The target surface this binder covers is a mostly hydrophobic patch shared by several helices and the loops between them. It offers leucines, valines, aromatics and cysteines, plus a proline-rich loop, with acidic and basic side chains scattered around. The target is a DUF7079 family protein from Aeromonas, and the binder is a 65-residue minibinder. Everything below, structures and outcomes alike, was computed by a structure prediction model; nobody has tested it at the bench.

Target sequence: MADQVTTKDLYEALSDIFIDNEVDYAHIASIARHFPLVHVEWVLFEWVAPICCTNGCSPVPPVWSGFQSELLWHDIQALLAKQKNAGLVMRFLFHLRGRCLRRVYADEWRTLSALLALE

Starting binder: LLHLYIFMMKVFLTMKHTMQARRKGIPPEDIKDWVLKQNPDITEAEVNFVQFLGEKNPHPYPKPR

Computed backbone of the complex, before any changes:
Amino acid sequence: MADQVTTKDLYEALSDIFIDNEVDYAHIASIARHFPLVHVEWVLFEWVAPICCTNGCSPVPPVWSGFQSELLWHDIQALLAKQKNAGLVMRFLFHLRGRCLRRVYADEWRTLSALLALE
Amino acid sequence: LLHLYIFMMKVFLTMKHTMQARRKGIPPEDIKDWVLKQNPDITEAEVNFVQFLGEKNPHPYPKPR
Repeated sequence: MADQVTTKDLYEALSDIFIDNEVDYAHIASIARHFPLVHVEWVLFEWVAPICCTNGCSPVPPVWSGFQSELLWHDIQALLAKQKNAGLVMRFLFHLRGRCLRRVYADEWRTLSALLALE
Repeated sequence: LLHLYIFMMKVFLTMKHTMQARRKGIPPEDIKDWVLKQNPDITEAEVNFVQFLGEKNPHPYPKPR
């Protein structure tokens, strides 16, 4: 029987965009379809991407098959606390980062959102 | 403001291109040159900076295989 899809499941699914193996967009869509599209987009670019894009900082791959769900959830909670407590300068920097990430990962979002639109 | 945006774009593009190079099987020693070819506006110093960030902030959570 299918269990309820949780927010933690959404974070883990979206993080798979940033692994070194081939990305299974159909699997990601199977999880993300349970959430409003606007929420999925926000979570991807404001919470998951800032943490997970750093897999690209090293020429030697640290993340082949996936991110640990529990540690990702913990780091997202820490990021949310920083966003909630951000002063004016940090809010501007978070906004600018979000603009950059949306531009850099636009093709990945288009791929995922096209699958979500088939529902 | 424009310089900061451009710098952030270069940093994130470098990270994305590094992952793309690894997915294509580019050996680690060749990744910098591959990334520089993908975006002529990105400098070797900027790629070195991104790799330095990776050394100081190891990526936090590979799943076990």

In the starting model, the binder's helix 1 did most of the work. Leu4, Tyr5, Met8, Met9 and Phe12 lay along target residues Leu96, Cys100 and Val104. Further along, Lys16 paired with the target's Glu108, Met19 sat by Phe18, Asn55 and Gly56, and Arg22 paired with Asp20. Helices 2 and 3 added contacts to Pro59, and the C-terminal tail, from His59 on, ran along the target's Pro62 to Gln68 loop.

Each mutant below was compared with the incumbent, meaning the best design up to that point. The starting design was the first incumbent.

### Phe12→Leu

For the Phe12→Leu mutant, we'd expect binding to be on par with the incumbent's, so the incumbent stayed. Phe12, in the middle of helix 1, had touched the target's Cys53, Arg97, Cys100, Leu101 and Val104. Leu12 kept only Cys100 and Leu101. Presumably a smaller hydrophobic side chain still suits this greasy spot, even with less reach.

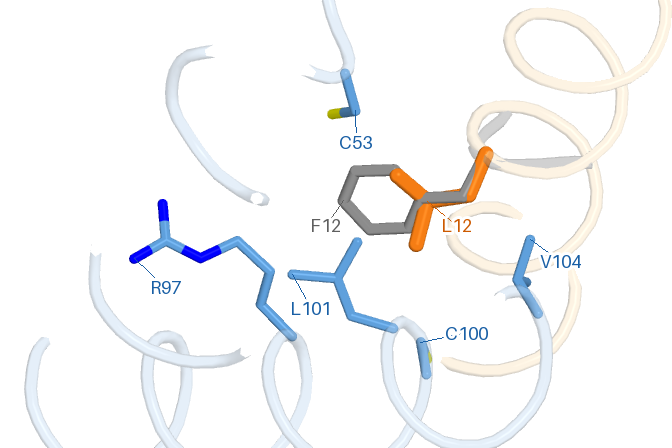
Binder Phe12→Leu in close-up, old side chain gray and new one orange, with target residues Cys53, Arg97, Cys100, Leu101 and Val104 in blue. Dashes in these pictures mark polar contacts in a single prediction; the discussion ignores those that don't recur across predictions.

### Arg22→Glu + Gln51→Leu

In terms of predicted binding, Arg22→Glu + Gln51→Leu was a step backward from the incumbent, and it was dropped. Arg22, near the end of helix 1, had formed a salt bridge with the target's Asp20 and hydrogen bonds to the backbone of Asn55 and Ser58. Glu22 lost all of these and put a negative charge near Asp20, a likely source of repulsion. On helix 3, Leu51 lost Gln51's contact with Pro59. Since the two substitutions came together, the blame can't be divided.

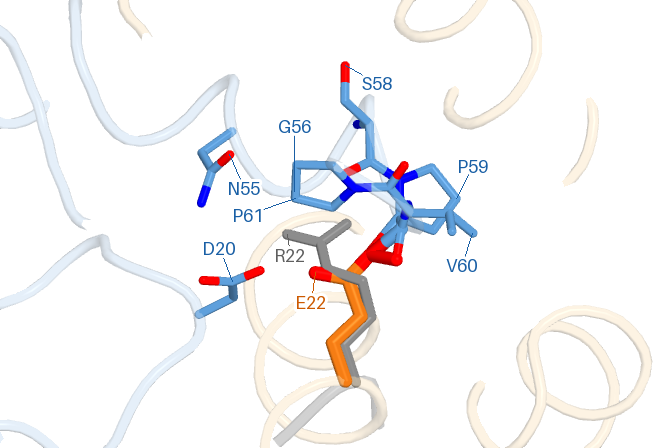
Binder Arg22→Glu near target residues Asp20, Asn55, Gly56, Ser58, Pro59, Val60 and Pro61.

### Tyr5→Lys + Arg65→Lys

Mutant Tyr5→Lys + Arg65→Lys, scored against the target: no real change in predicted affinity, and the incumbent held. Tyr5, early in helix 1, had packed against Leu96 and Cys100 and hydrogen-bonded to Arg103. Lys5 kept only Leu96 and sat near two target arginines, Arg99 and Arg103. That like charge looks unfavorable, yet the pair came out level, and the contacts don't say why. At the end of the tail, Lys65 lost Arg65's contact with Trp64.

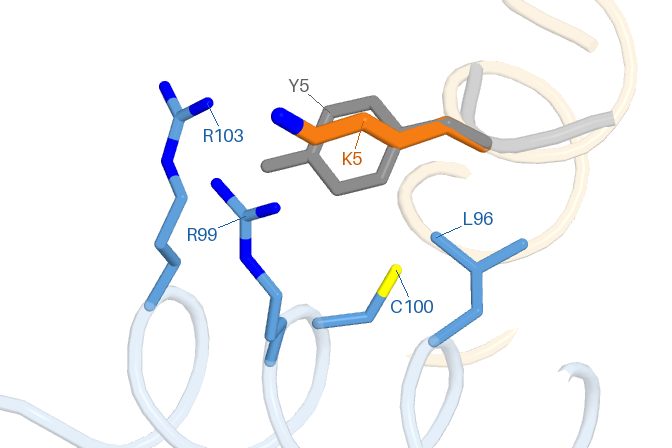
Binder Tyr5→Lys with target residues Leu96, Arg99, Cys100 and Arg103.

### Thr18→Gln

My guess, going by the model, is that Thr18→Gln leaves binding unchanged; the incumbent stayed. Thr18, on helix 1, had rested against the target's Gly56. The longer Gln18 side chain hydrogen-bonded to that glycine's backbone instead, while Pro28 on helix 2 lost its contact with Pro59. One polar contact gained and one packing contact lost may roughly cancel.

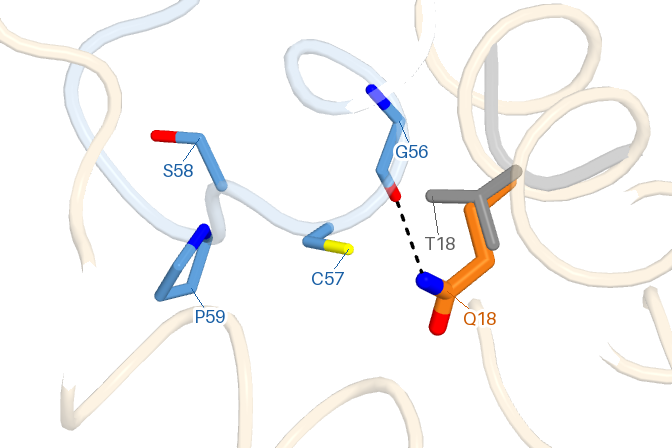
Binder Thr18→Gln beside target residues Gly56, Cys57, Ser58 and Pro59.

### His59→Ser + Pro62→Asp

His59→Ser + Pro62→Asp: no predicted change in binding, so nothing was carried forward. Both positions are in the C-terminal tail. His59 had touched six target residues, among them Asn55, Pro62 and Phe67, and hydrogen-bonded to Thr54; Ser59 kept only Pro62. The binder's Pro62 had packed on the target's Val63, whereas Asp62 met the target's Pro62. The neighboring Lys63 also lost its salt bridge with Glu12. So many contacts went at so little cost that the tail probably contributes modestly.

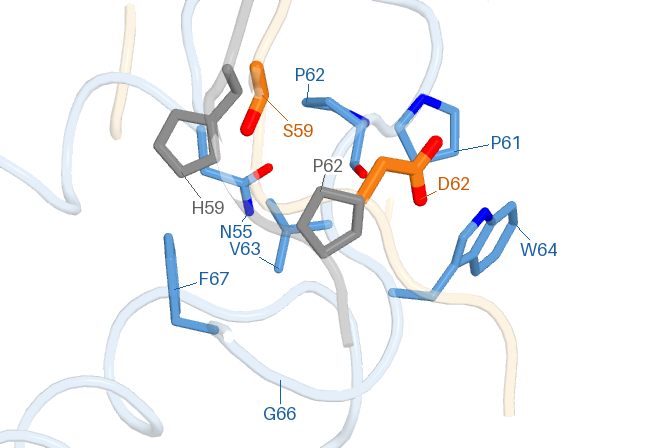
Binder His59→Ser and Pro62→Asp near target residues Asn55, Pro61, Pro62, Val63, Trp64, Gly66 and Phe67.

### Arg22→Leu

In this binder, Arg22→Leu is not expected to alter binding, and the incumbent remained. Leu22 gave up the salt bridge with Asp20 and the hydrogen bonds to the backbone of Asn55 and Ser58, keeping only packing against Asp20. Nearby, Met15 picked up Thr54, and Met19 traded Phe18 for Ile19 and Asp20. A neutral side chain brings no repulsion toward Asp20, which may be why losing the arginine was tolerated here.

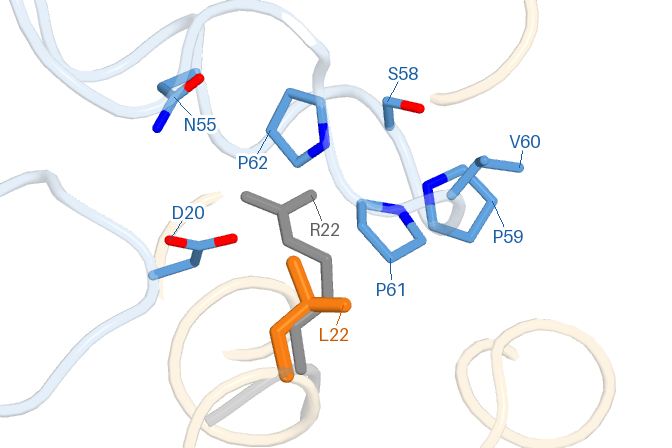
Binder Arg22→Leu with target residues Asp20, Asn55, Ser58, Val60, Pro59, Pro61 and Pro62.

### Pro28→Met

For the Pro28→Met mutant, we'd expect binding to be on par with the incumbent's, which therefore stayed in place. Position 28, on helix 2, faces the target's proline-rich loop. Pro28 had packed on Pro59 and Val60, and Met28 touched the same two residues. One hydrophobic side chain replaced another, so a level result is unsurprising.

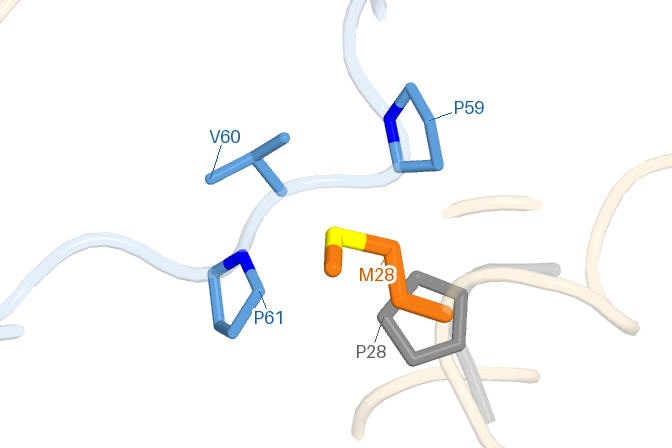
Binder Pro28→Met against target residues Pro59, Val60 and Pro61.

### Lys16→Tyr + Pro60→Asp

In terms of predicted binding, Lys16→Tyr + Pro60→Asp was a very large step backward from the incumbent, and the binder settled into a different pose. Lys16, midway along helix 1, had formed a salt bridge with the target's Glu108, hydrogen-bonded to the backbone of Val104, and packed on Val104 and Tyr105. Tyr16 kept only the Val104 packing. In the tail, Pro60 had made only marginal contact and Asp60 made none that lasted. Losing the positive charge opposite Glu108 is a plausible cause, but this pair can't prove it.

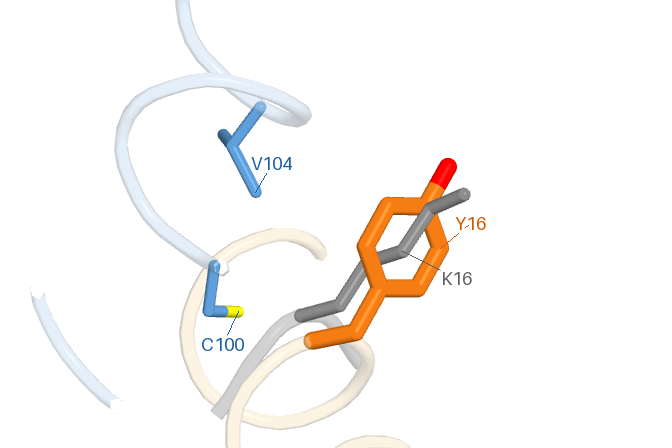
Binder Lys16→Tyr near target residues Cys100 and Val104, with the old binder laid onto the new pose.

### Met19→Phe + Gln51→Asn

Mutant Met19→Phe + Gln51→Asn, scored against the target: no real change in predicted affinity, and the incumbent was kept. Met19, on helix 1, had packed on Phe18, Asn55 and Gly56. The aromatic Phe19 held on to Phe18 and reached Tyr105, but left Asn55 and Gly56. On helix 3, the shorter Asn51 lost Pro59. Arg23 gained contacts with Asn21, so gains and losses may have offset each other.

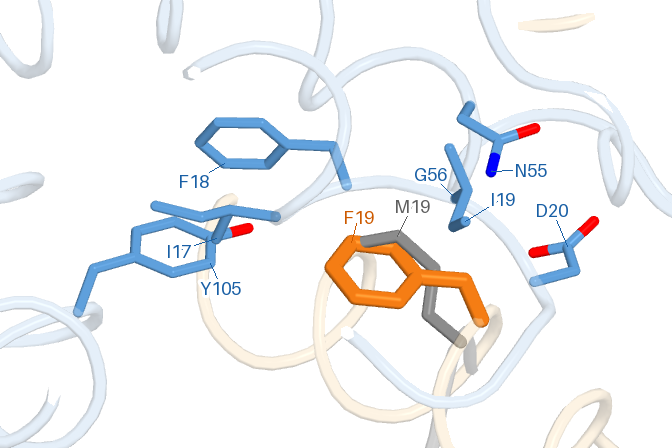
Binder Met19→Phe among target residues Ile17, Phe18, Ile19, Asp20, Asn55, Gly56 and Tyr105.

### Phe12→His + Lys16→Ile

My guess from the modelled scores is that Phe12→His + Lys16→Ile weakens binding, and the incumbent stayed. His12 still touched Cys100, Leu101 and Val104 but lost Cys53 and Arg97. Ile16 kept the packing on Val104 and Tyr105 yet could not replace the salt bridge with Glu108 or the hydrogen bond to the Val104 backbone. Either the more polar ring at 12 or the missing charge at 16 could be responsible.

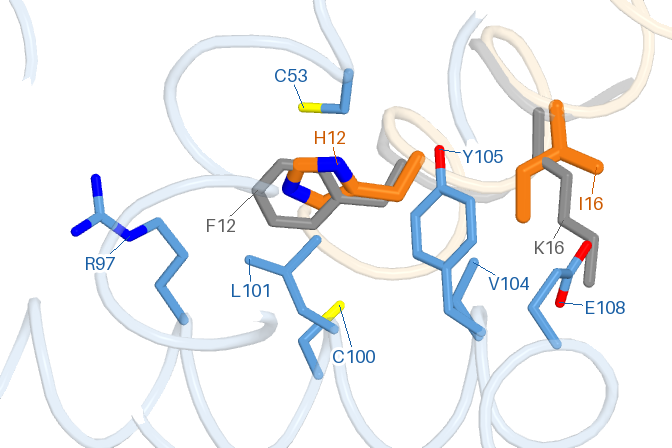
Binder Phe12→His and Lys16→Ile with target residues Cys53, Arg97, Cys100, Leu101, Val104, Tyr105 and Glu108.

### Met19→Ile

Met19→Ile: a better binder, by prediction, and it became the new incumbent. Ile19 still packed on Asn55 and Gly56 but no longer touched Phe18. In the tail, the binder's Pro62 gained the target's Pro62, and Arg65 lost Trp64. The contact list doesn't explain the gain. A more compact hydrophobic side chain may simply suit this spot better.

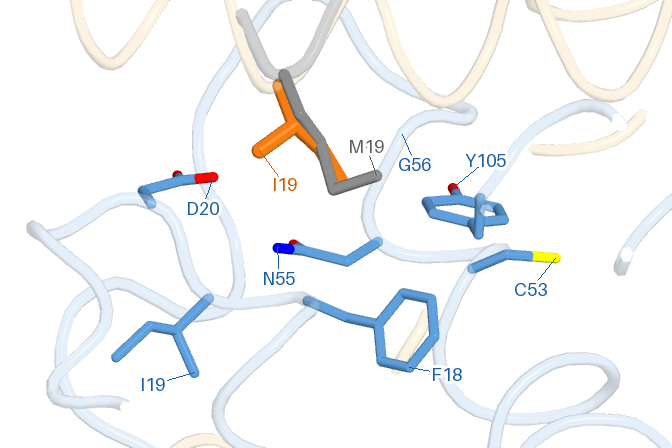
Binder Met19→Ile near target residues Phe18, Ile19, Asp20, Cys53, Asn55, Gly56 and Tyr105.

### Pro64→Val

In this binder, now carrying Ile19, Pro64→Val is not expected to alter binding, so the incumbent was unchanged. Pro64, next to the C-terminus, had no lasting contact with the target, and Val64 only grazed Ser65 and Gly66. The tail did rearrange: Tyr61 gained Ile51 but lost its backbone pairing with Gln68, and Pro62 came away from the target's Pro62 and Gln68. Again, the score hardly responded to changes in the tail.

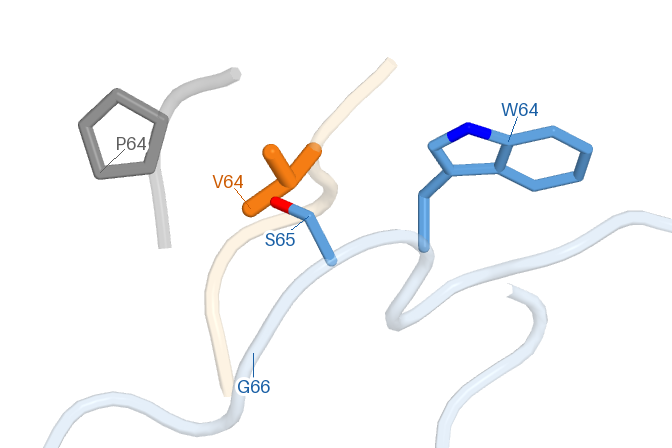
Binder Pro64→Val by target residues Trp64, Ser65 and Gly66, with the old binder laid onto the new pose.

### Leu1→Gln + Phe12→Leu

For the Leu1→Gln + Phe12→Leu mutant, we'd expect binding to be stronger than the incumbent's, and it took over as the new incumbent. At the N-terminus, Leu1 had only brushed the target's Phe92, and Gln1 made no steady contact. Leu12 kept Cys100, Leu101 and Val104 while giving up Cys53 and Arg97. Phe12→Leu alone had come out level earlier, though with Met19 in place, so the gain can't be assigned to either substitution. The contacts, fewer than before, don't explain it.

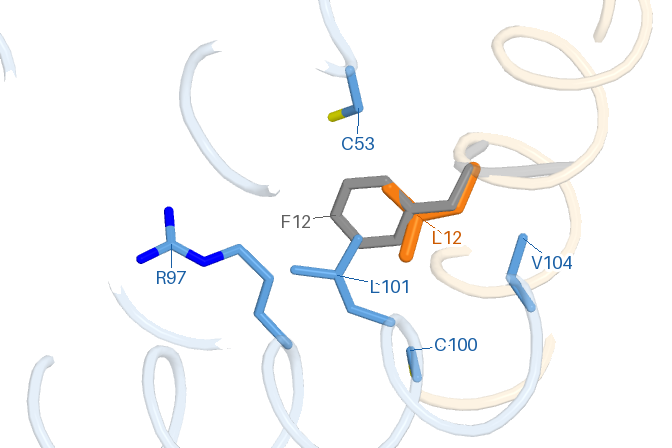
Binder Phe12→Leu with target residues Cys53, Arg97, Cys100, Leu101 and Val104.

### Ile19→Met

In terms of predicted binding, Ile19→Met was a step backward from the incumbent, and Ile19 stayed. This restored the original residue in the newer background. Met19 regained Phe18 while keeping Asn55 and Gly56, but Arg23 lost its hydrogen bond to the backbone of Asn21. More contacts at position 19 did not mean a better score. That agrees with the earlier Met19→Ile result, and again suggests that the compact side chain fits better.

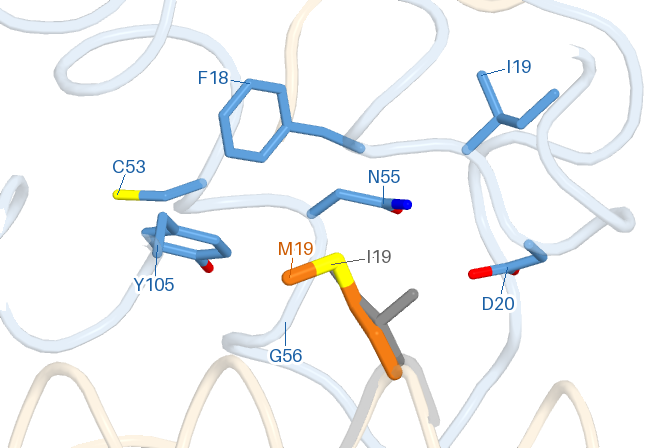
Binder Ile19→Met near target residues Phe18, Ile19, Asp20, Cys53, Asn55, Gly56 and Tyr105.

### Leu12→Tyr

Mutant Leu12→Tyr, scored against the target: no real change in predicted affinity, and the incumbent held. The larger Tyr12 recovered Cys53 and Arg97 and kept Cys100 and Leu101, but lost Val104. Nearby, Met8 lost Cys100 and Tyr5 gained Arg99. The aromatic ring's extra reach seems to have been paid for by contacts lost around it.

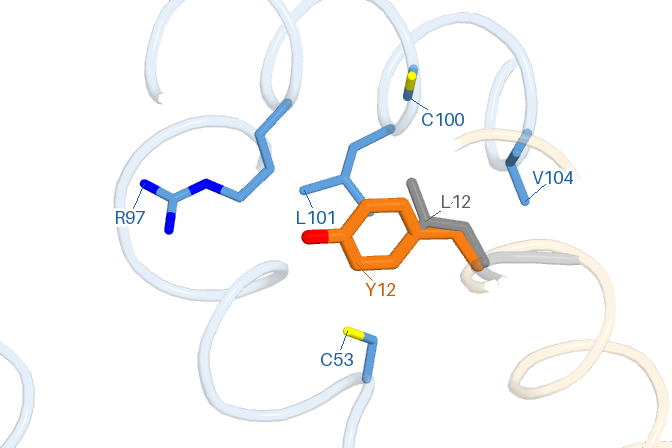
Binder Leu12→Tyr with target residues Cys53, Arg97, Cys100, Leu101 and Val104.

### Lys16→Ala

My guess, following the model, is that Lys16→Ala weakens binding severely; the incumbent stayed. Ala16 is too short and uncharged to replace the salt bridge with Glu108, the hydrogen bond to the Val104 backbone or the packing on Tyr105, and it merely grazed Cys100 and Val104. The pose shifted, with Leu4 and Tyr5 losing Leu96. With no second substitution to share the blame, this points to the lysine itself.

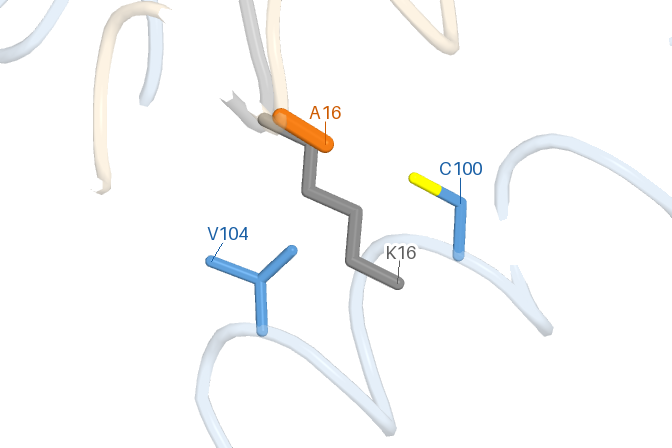
Binder Lys16→Ala near target residues Cys100 and Val104, with the old binder laid onto the new pose.

### Arg22→His

Arg22→His: no predicted change in binding, and the incumbent was retained. Arg22 had the salt bridge with Asp20 plus hydrogen bonds to Asn55 and to the backbone of Asn55 and Ser58. His22 hydrogen-bonded to Asp20 and to the Ser58 backbone, and kept its packing on Asp20, Val60 and Pro61. A smaller polar side chain apparently preserved enough of the interaction.

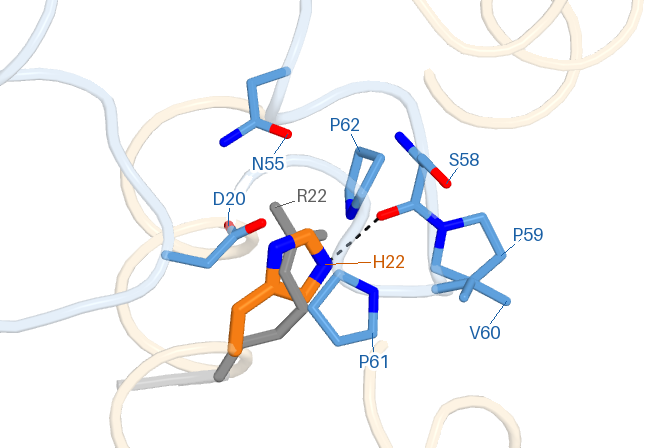
Binder Arg22→His with target residues Asp20, Asn55, Ser58, Pro59, Val60, Pro61 and Pro62.

### The overall best, and what this target wants

The best design carried Leu1→Gln, Phe12→Leu and Met19→Ile, and was predicted to bind far better than the starting one, with a confidently modelled interface.

Final binder: QLHLYIFMMKVLLTMKHTIQARRKGIPPEDIKDWVLKQNPDITEAEVNFVQFLGEKNPHPYPKPR

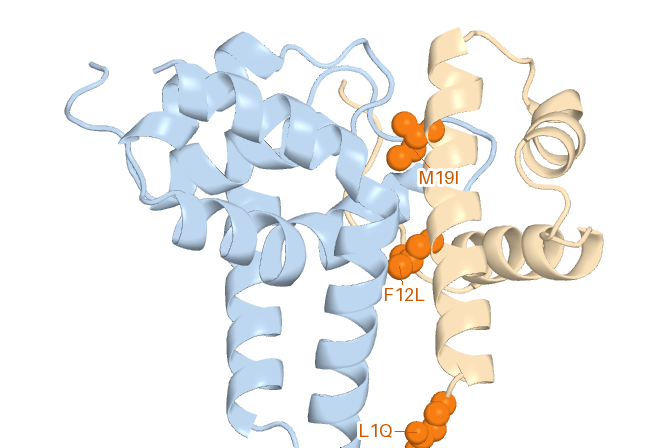
The whole final complex, target in pale blue and binder in pale orange, with the side chains that differ from the start shown as orange spheres.

The predictions favor a helix 1 that lays hydrophobic side chains along the target's Leu96, Cys100 and Val104, with one well-placed lysine among them. Lys16 is the clearest requirement. Alanine alone was severely damaging, and tyrosine and isoleucine also did badly, though each came with a second substitution. Keep a long, positively charged side chain there, facing Glu108.

Position 19 favors isoleucine over methionine, a preference seen in both directions. Position 12 accepts leucine, phenylalanine or tyrosine; histidine appeared only in a losing pair, so it remains doubtful. At position 22, arginine, leucine and histidine scored alike, so the salt bridge with Asp20 looks optional. Glutamate is best avoided next to that aspartate, although its one trial also changed position 51.

Position 28 needs only something hydrophobic against Pro59 and Val60, as far as one substitution can show. The tail tolerated most changes, so it looks like a poor place to seek large gains. Finally, counting contacts is a weak guide here: both improvements touched fewer target residues at the substituted positions than the designs they replaced.